Q: How does a binder grip a mostly helical surface where a few hydrophobic side chains lie among many charged and polar ones? The target is a GNAT family acetyltransferase from the Bacteroidota/Chlorobiota group, and the binder is a nanobody, numbered sequentially rather than by an antibody scheme.

Target: MFEISTDKNKLDVSVIHQFLSQTYWAKGRTVAQVQTTINSCLCFGVYLNNEQIGFARVATDYAVFAYIMDVFILPEYRGKGYSKKLMEAVTTHKTLQECKVWMLKTKDAHGLYKQFGFTDLSHPEKLMEKLL

Starting nanobody: EVQLVESGGGLVQPGGSLRLSCAASGRKLSISSDAWYRQAPGKGRELVAGISRNGNPLYADSVKGRFTISRDNAKNTLYLQMNSLRPEDTAVYYCVAFGLRSGSSGEGPSRFGYYWGQGTLVTVSS

Here is the predicted structure of the unmutated complex.
């Protein structure tokens, strides 16, 4: 049975932590950091037969801004349309429908996100970052 | 109140075995995912093994084939069988239960609502 849920009690933190700590964007992330990000965000768990197979979190004020982060489907479950279903759940979630500005970063999944209206930055000159 | 109490640590020679236990009280382990983490001197805590609500195991690459996680729902106890122990397995081992509810009522975990045991020391040395 396939399910996407924002119930944080259903999250398997060890699965999330193990996967994220090995990714290029979150290598070395500690379990304490994972817990903090889960507590601070709207989190989506993807479940197949009550086992967690995917995740996304949204850093948001629920009114203006939504920043999608840490999106994954475990490798053995890819190629089955689950990433698209996850993005549908995220972008249509009732608590996020007032947000005017949606952002994310991706290395190699542009085709997926374009299906949901994400584009290259219209005004990249207006964005600044501080990398530590 | 949720309490997790580890036992079974000790001194063992390389190649030896130990079985760690984590007795839980205040709630059933079967309704959450649980894990063993370890912390070596001067290092952060790292995942050793996890077990899902359905009982499916997850292992760190460094322990696959040597360690086995299990859960006895009748005893409300989480186990870690550690075989073929190596000096680099020396660490304090912690039991953790994710997504637990505390106390007599309420829904969802508290802020940082994950429960950690006090740890049990495993030393692998000649």
């Amino acid at each position: 049975m396939f399910e996407i849920s924002t119930d944080k009690n259903k999250l398997d933190v060890s699965v999330i932590h193990q996967f994220l700590s090995q990714t290029y964007w979150a290598k070395g992330r500690t379990v304490a950091q994972v817990q903090t990000t889960i507590n601070s965000c709207l989190c989506f768990g993807v479940y197949l037969n009550n086992e967690q197979i995917g995740f996304a979190r949204v850093a948001t004020d629920y009114a203006v801004f939504a920043y999608i982060m840490d999106v994954f489907i475990l490798p053995e479950y890819r190629g089955k349309g689950y990433s698209k279903k996850l993005m549908e759940a995220v972008t249509t979630h009732k608590t996020l429908q007032e947000c005017k500005v949606w952002m994310l970063k991706t290395k190699d999944a542009h085709g997926l996100y374009k299906q949901f209206g994400f584009t290259d930055l219209s005004h990249p000159e207006k964005l600044m970052e501080k990398l530590l | 109140e949720v309490q997790l109490v580890e036992s079974g640590g000790g001194l063992v020679q390389p190649g030896g075995s130990l079985r760690l236990s984590c007795a839980a009280s205040g709630r059933k382990l079967s309704i959450s995912s649980d894990a063993w983490y370890r912390q070596a001197p001067g290092k952060g805590r790292e995942l050793v093994a996890g077990i899902s609500r359905n009982g499916n195991p997850l292992y760190a690459d460094s322990v696959k084939g040597r360690f086995t996680i299990s859960r006895d729902n009748a005893k409300n106890t989480l186990y870690l069988q550690m075989n073929s122990l190596r000096p680099e397995d020396t660490a304090v081992y912690y039991c953790v239960a994710f997504g637990l509810r505390s106390g007599s009522s309420g829904e969802g975990p508290s802020r940082f609502g994950y429960y950690w045991g006090q740890g049990t020391l495993v030393t692998v040395s000649s």

A: It has to cover the nonpolar groups while offering hydrogen bonds to polar groups that lose their water. All structures and binding outcomes here come from calculation, not from experiment.

Initially, binder Phe98, Tyr114 and Trp116 together cover target Val13 and Val31. Binder Tyr37 hydrogen-bonds to target His17, and CDR2 to target Gln18, Asn49 and Glu51. Each step mutates the best design so far, called the reference.

Q: What does S52G/L58V do?

A: Predicted binding is far weaker. In CDR2, Ser52 hydrogen-bonds to target Glu51, and Leu58 rests on target Ser14, Val15 and Gln18. The mutations remove a hydroxyl and shorten a hydrophobic side chain, and no reliable complex emerges to show which matters.

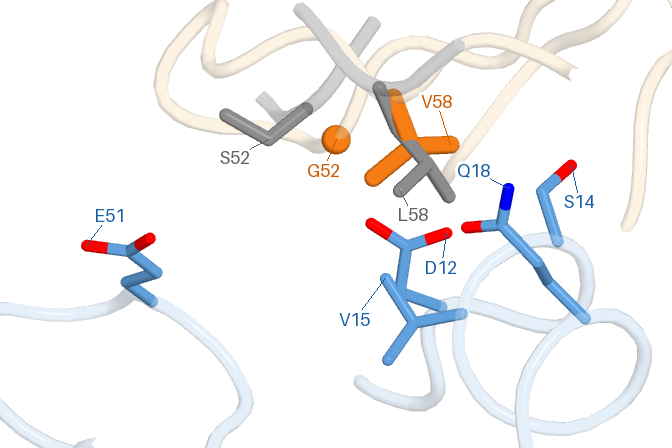
S52G/L58V, with old side chains gray, new ones orange, and target Asp12, Ser14, Val15, Gln18 and Glu51 blue. Here and below, any dashes link polar atoms that lie close in one sampled model; the discussion ignores those that don't recur across predictions.

Q: And L58Y/F112R?

A: The calculation strongly disfavors it and cannot place the binder reliably. A bulky ring replaces Leu58 against the target helix, while CDR3 Phe112, which grazes target Asn39, becomes charged. Either could be responsible.

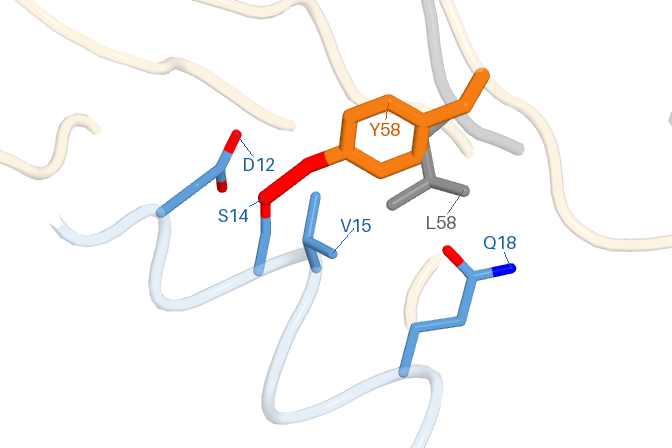
L58Y beside target Ser14, Val15 and Gln18.

Q: What about S33V/Y59M/P109L?

A: The predicted effect is strongly negative, with no dependable binding geometry. CDR1 Ser33 lies against target Asp12, whose carboxylate may suit valine poorly. However, binder Tyr59, whose backbone bonds to target Gln18, and Pro109, near target Asn9, also change.

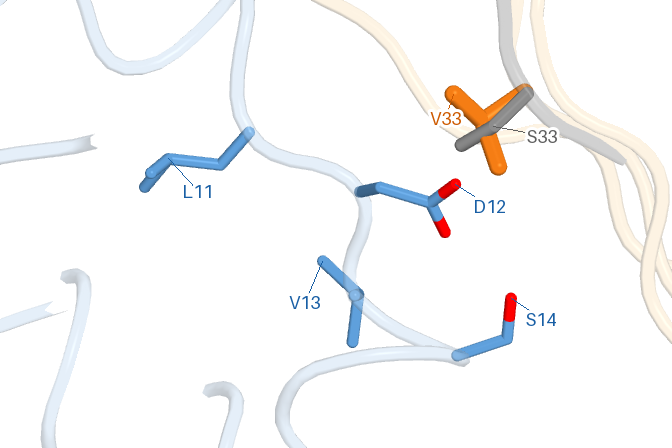
S33V overlaid on the reference pose, near target Asp12 and Val13.

Q: How does L100K/Y114A fare?

A: Predicted binding is stronger, and this becomes the reference. In CDR3, Leu100 has no consistent partner, whereas Lys100 lies against target Asn9 and bonds to it through its own backbone. Ala114 gives up the tyrosine's packing on target Val13 and Gln35.

Binder Ser32 and Ser33 gain hydrogen bonds to the target backbone at Asn9 and Val13, while binder Asn54 loses its bonds to Asn49 and Glu51. The nanobody may be settling differently, though neither mutation can be credited alone.

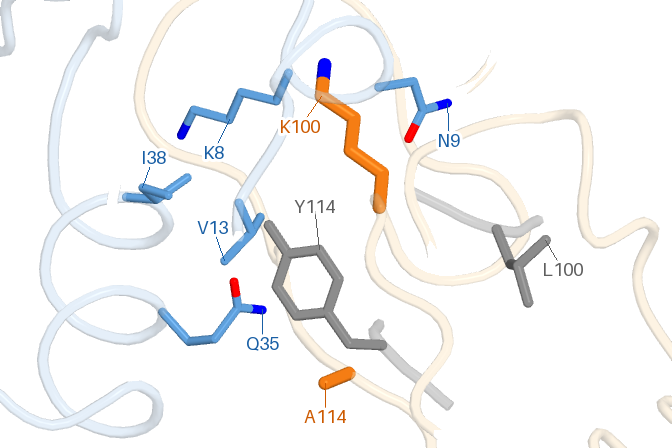
L100K/Y114A with target Asn9, Val13 and Gln35.

Q: What happens with S32T/F98Q/K100D?

A: It is heavily disfavored by the calculation, and the binder's position becomes uncertain. Binder Phe98 covers target Val13, Val31 and Gln35, and polar glutamine is plausibly a poor partner for valines. The other mutations alter two residues that hold target Asn9.

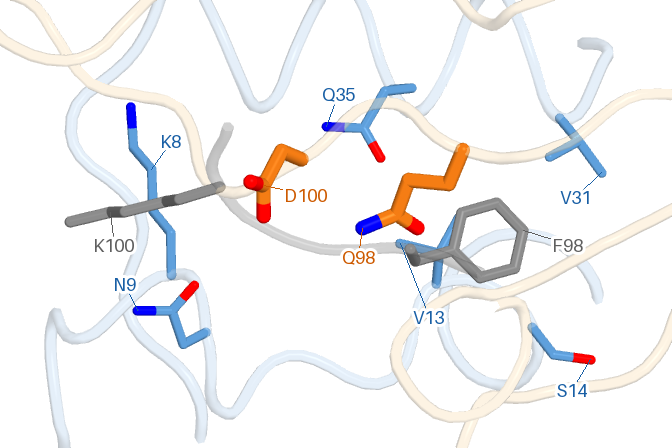
F98Q/K100D with target Asn9, Val13 and Val31.

Q: And A35T/F112T?

A: Predicted binding is much weaker, with no credible complex. In this reference, binder Phe112 nestles among target Lys8, Val13, Ile38 and Asn39, a surface threonine probably cannot span. CDR1 Ala35, close to target Ser14, grows at the same time.

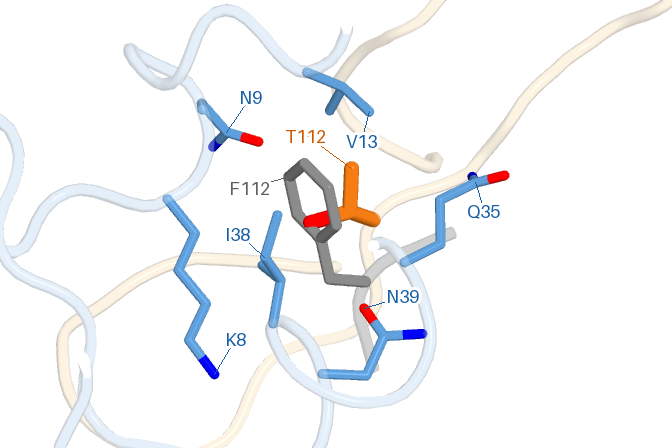
F112T among target Lys8, Val13, Ile38 and Asn39.

Q: What does S32T/P109L give?

A: The predicted effect is negative. Binder Thr32 keeps a hydroxyl but loses the bond to target Asn9, and neighboring Ser33 loses its bond to Val13. In CDR3, Leu109 gives up the proline's contact with target Tyr62. A new bond from binder Arg53 to the target's Lys10 backbone apparently does not compensate.

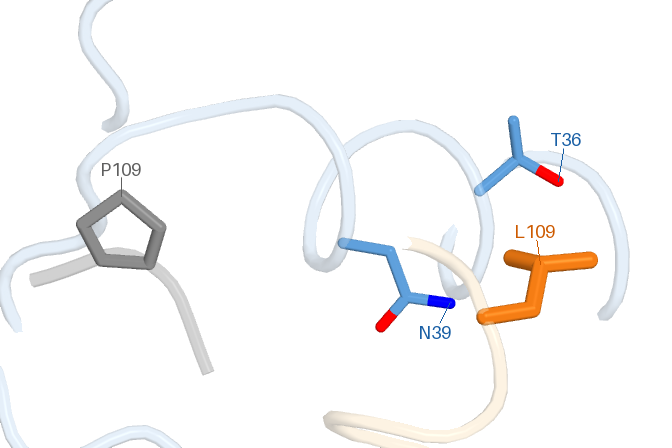
P109L near target Thr36 and Asn39, with the old binder overlaid on the new pose.

Q: What about D34Q/G50L/Y59Q?

A: The calculation disfavors it sharply and finds no settled arrangement. Binder Asp34 and Gly50 skim target Ser14, so larger residues may crowd that spot. Binder Tyr59 bonds to target Gln18 through its backbone, leaving its side chain's role unclear.

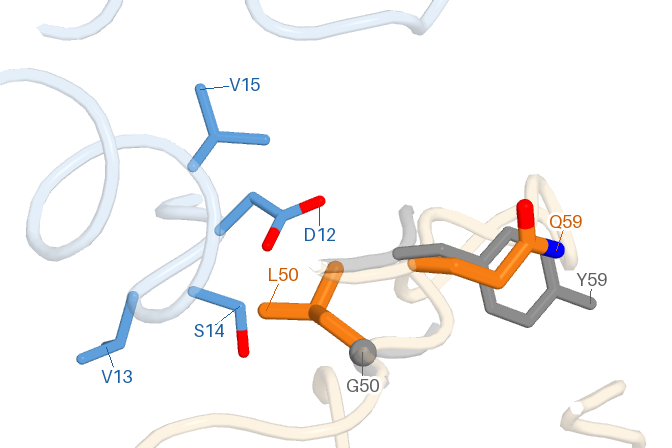
G50L/Y59Q overlaid on the reference pose, near target Ser14 and Val15.

Q: And S110G/R111P?

A: Predicted binding is far weaker, without a trustworthy structure. Glycine removes the hydroxyl of binder Ser110, which bonds to target Lys8, while Arg111 only brushes target Asn39. Flexible glycine beside rigid proline could also reshape CDR3.

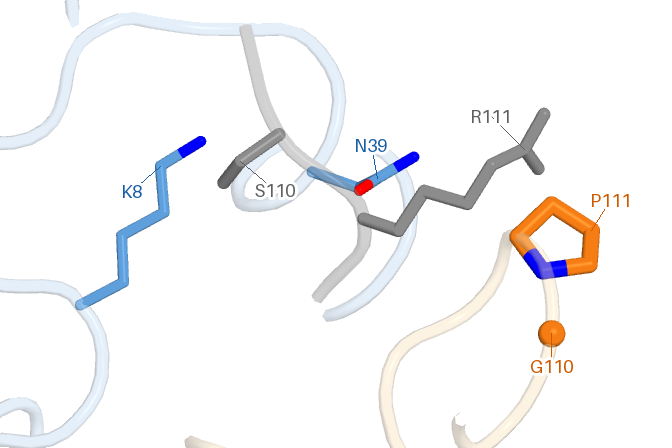
S110G/R111P overlaid on the reference pose, with target Lys8 and Asn39.

Q: How does G50A/L58N/S110R do?

A: The predicted effect is large and negative. The binder gains a methyl near target Ser14, turns polar against Val15, and loses the serine that bonds to Lys8. With no reliable complex, these contributions cannot be separated.

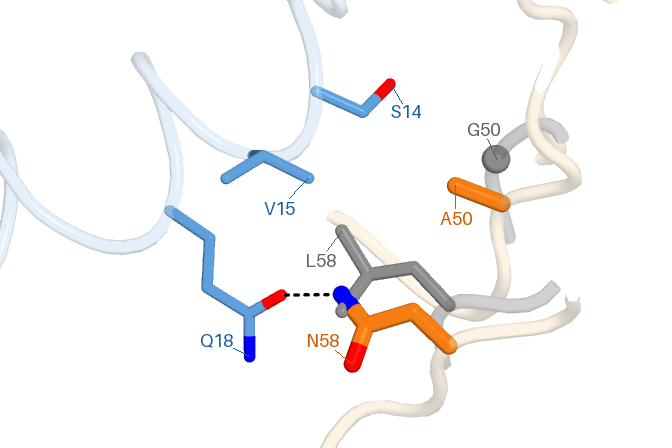
G50A/L58N with target Ser14, Val15 and Gln18.

Q: What comes of S52N/E107G?

A: It is favored by the calculation, and both mutations carry forward. Binder Ser52 by now only grazes target Asp12, but the longer Asn52 lies against it and bonds to the target's Asn50 backbone. In CDR3, Gly107 drops the glutamate's faint contacts with target Thr6, His93 and Lys94. The amide's reach is a plausible explanation, though removing a charge may contribute.

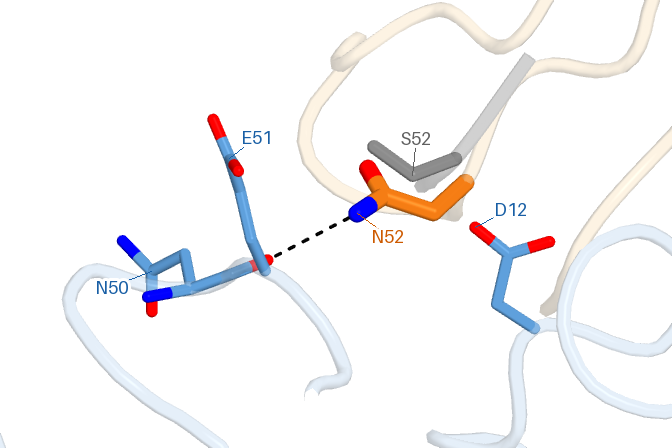
S52N with target Asp12, Asn50 and Glu51.

Q: And S32N/N56Y?

A: Predicted binding is much weaker, and no clear docking emerges. Binder Ser32 and Asn56 bond to the target backbone at Asn9 and Asn50, respectively. Such bonds demand precise distances, which larger side chains may upset.

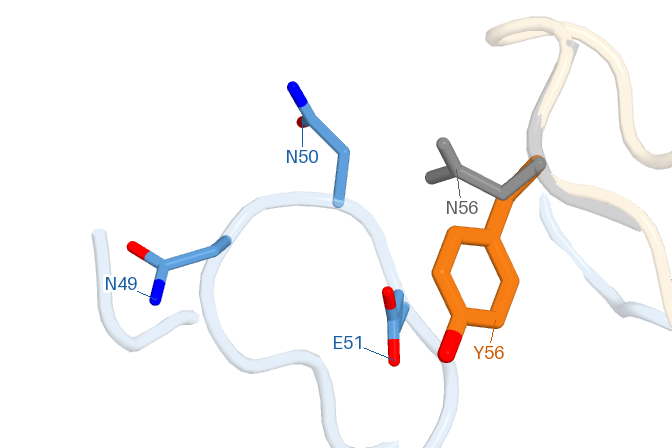
N56Y overlaid on the reference pose, near target Asn49, Asn50 and Glu51.

Q: What does S110G/F112L do?

A: The calculation disfavors it. Binder Leu112 keeps contact with target Val13 and Ile38, and its backbone bond to Asn39, but loses the ring's packing on Lys8 and Asn39. Binder position 110 is marginal before and after. CDR1 also loses bonds to target Asn9 and Leu11, suggesting that the disturbance spreads beyond CDR3.

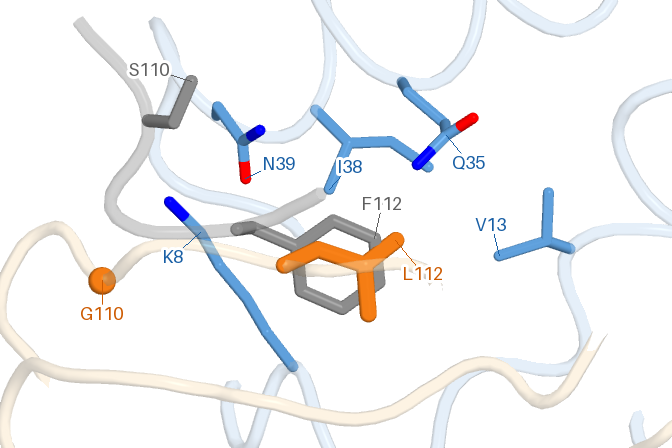
S110G/F112L with target Lys8, Val13, Ile38 and Asn39.

Q: What about A35D/N56Y/A114S?

A: The predicted effect is strongly negative, leaving the binding geometry unresolved. The binder acquires a charge near target Ser14 and a hydroxyl near Gln35, and again loses the amide that bonds to Asn50. Both steps containing N56Y fare badly, though neither isolates it.

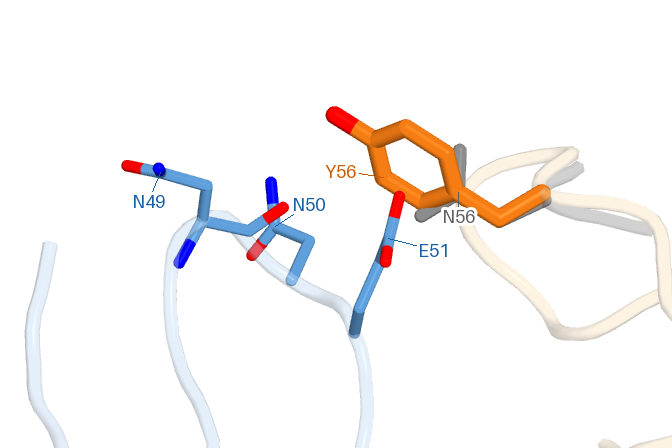
N56Y superimposed on the reference pose, beside target Asn50 and Glu51.

Q: And S110Q/G113H?

A: Predicted binding is weaker. Binder Gln110 gains packing on target Lys8 and a bond to its backbone, while His113 merely skims Gln35, as glycine does. But binder Ser32 and Ser33 lose their bonds to target Asn9 and Val13, which may outweigh the local gain.

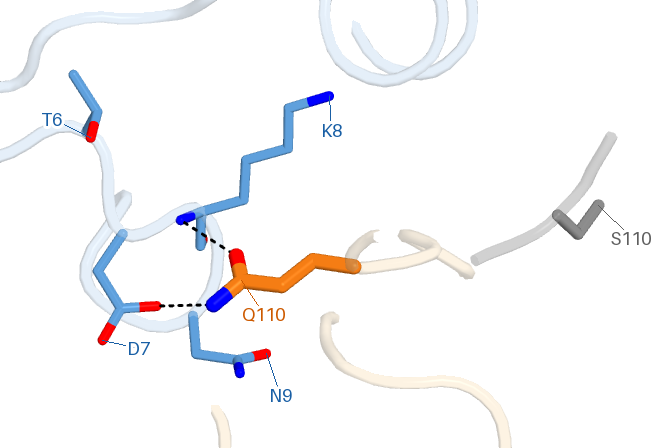
S110Q near target Lys8 and Asn9, with the old binder overlaid on the new pose.

Q: How does P109R/A114G fare?

A: It is strongly disfavored by the calculation, with no convincing complex. Binder Pro109 now has no regular partner and Ala114 hardly reaches target Gln35, so the contacts do not explain this. Both mutations could loosen CDR3.

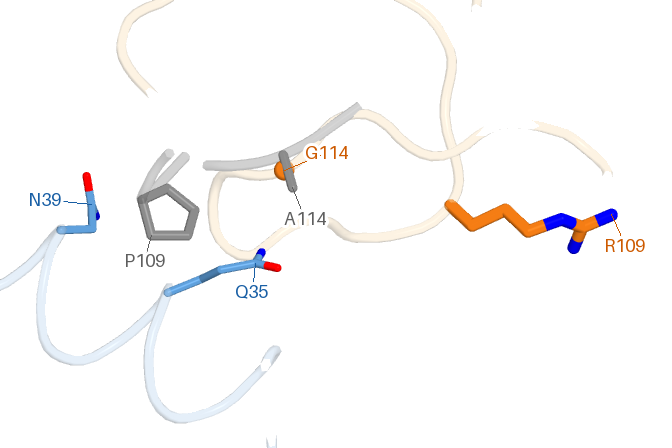
P109R/A114G overlaid on the reference pose, with target Gln35 and Asn39.

Q: What happens with N54Y/L58T/G113R?

A: The predicted effect is positive, making this the reference. Binder Tyr54 retains contact with target Asn50 and adds a hydrogen bond to Lys10. Thr58 only brushes the helix that leucine covers, so that packing is apparently dispensable here. Binder Arg113 stays marginal at target Gln35, but its neighbors engage: Arg111 meets Asn39, and the Phe112 backbone bonds to Gln35. The gain belongs to the three mutations together.

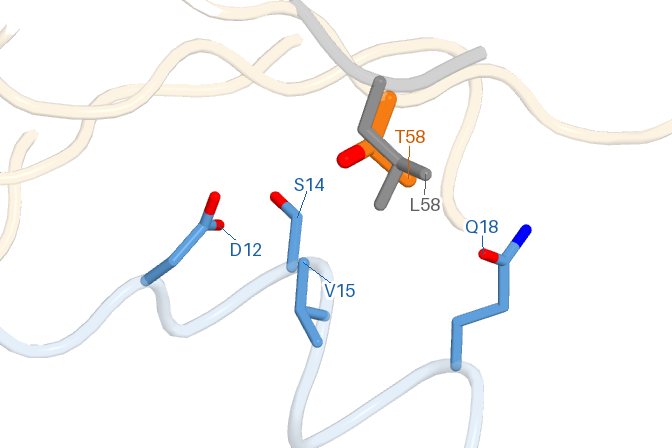
L58T with target Asp12, Ser14, Val15 and Gln18.

Q: Which design is best overall?

A: The one carrying S52N/N54Y/L58T/L100K/E107G/G113R/Y114A. Its predicted binding is far stronger than the starting nanobody's, and its interface is modelled with confidence.

Its sequence: EVQLVESGGGLVQPGGSLRLSCAASGRKLSISSDAWYRQAPGKGRELVAGINRYGNPTYADSVKGRFTISRDNAKNTLYLQMNSLRPEDTAVYYCVAFGKRSGSSGGGPSRFRAYWGQGTLVTVSS

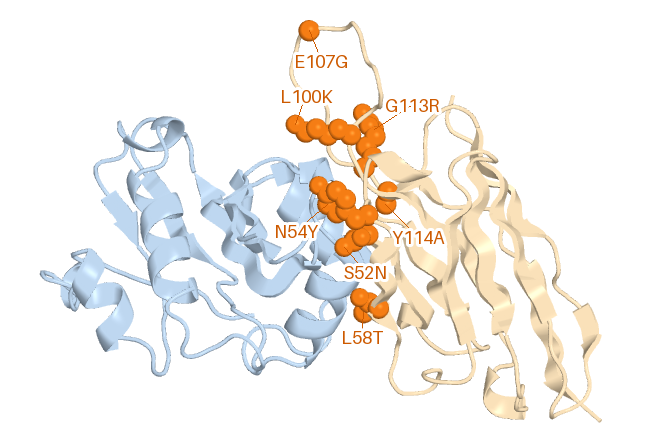
The final complex, with the target pale blue, the binder pale orange and mutated side chains as orange spheres.

Q: So what does this target want from a binder?

A: The predictions favor aromatic cover for its hydrophobic spots: binder Phe112 on target Val13 and Ile38, Phe98 on Val13 and Val31, and framework Tyr37 and Trp116 on Val31, with Tyr37 also bonding to His17.

Around these, they favor compact polar side chains that reach the target's backbone: binder Ser32 and Ser33 for Asn9, Leu11 and Val13, and binder Asn52 and Asn56 for Asn50. The favored combinations also put binder Tyr54 at target Lys10, Lys100 at Asn9, and a small Ala114 at Gln35.

They argue against enlarging the CDR1 serines, Ala35, Gly50 or Asn56, replacing the phenylalanines at 98 and 112, or gaining a CDR3 contact at the expense of CDR1's hydrogen bonds. Since every step combines mutations, these preferences for individual positions remain inferences.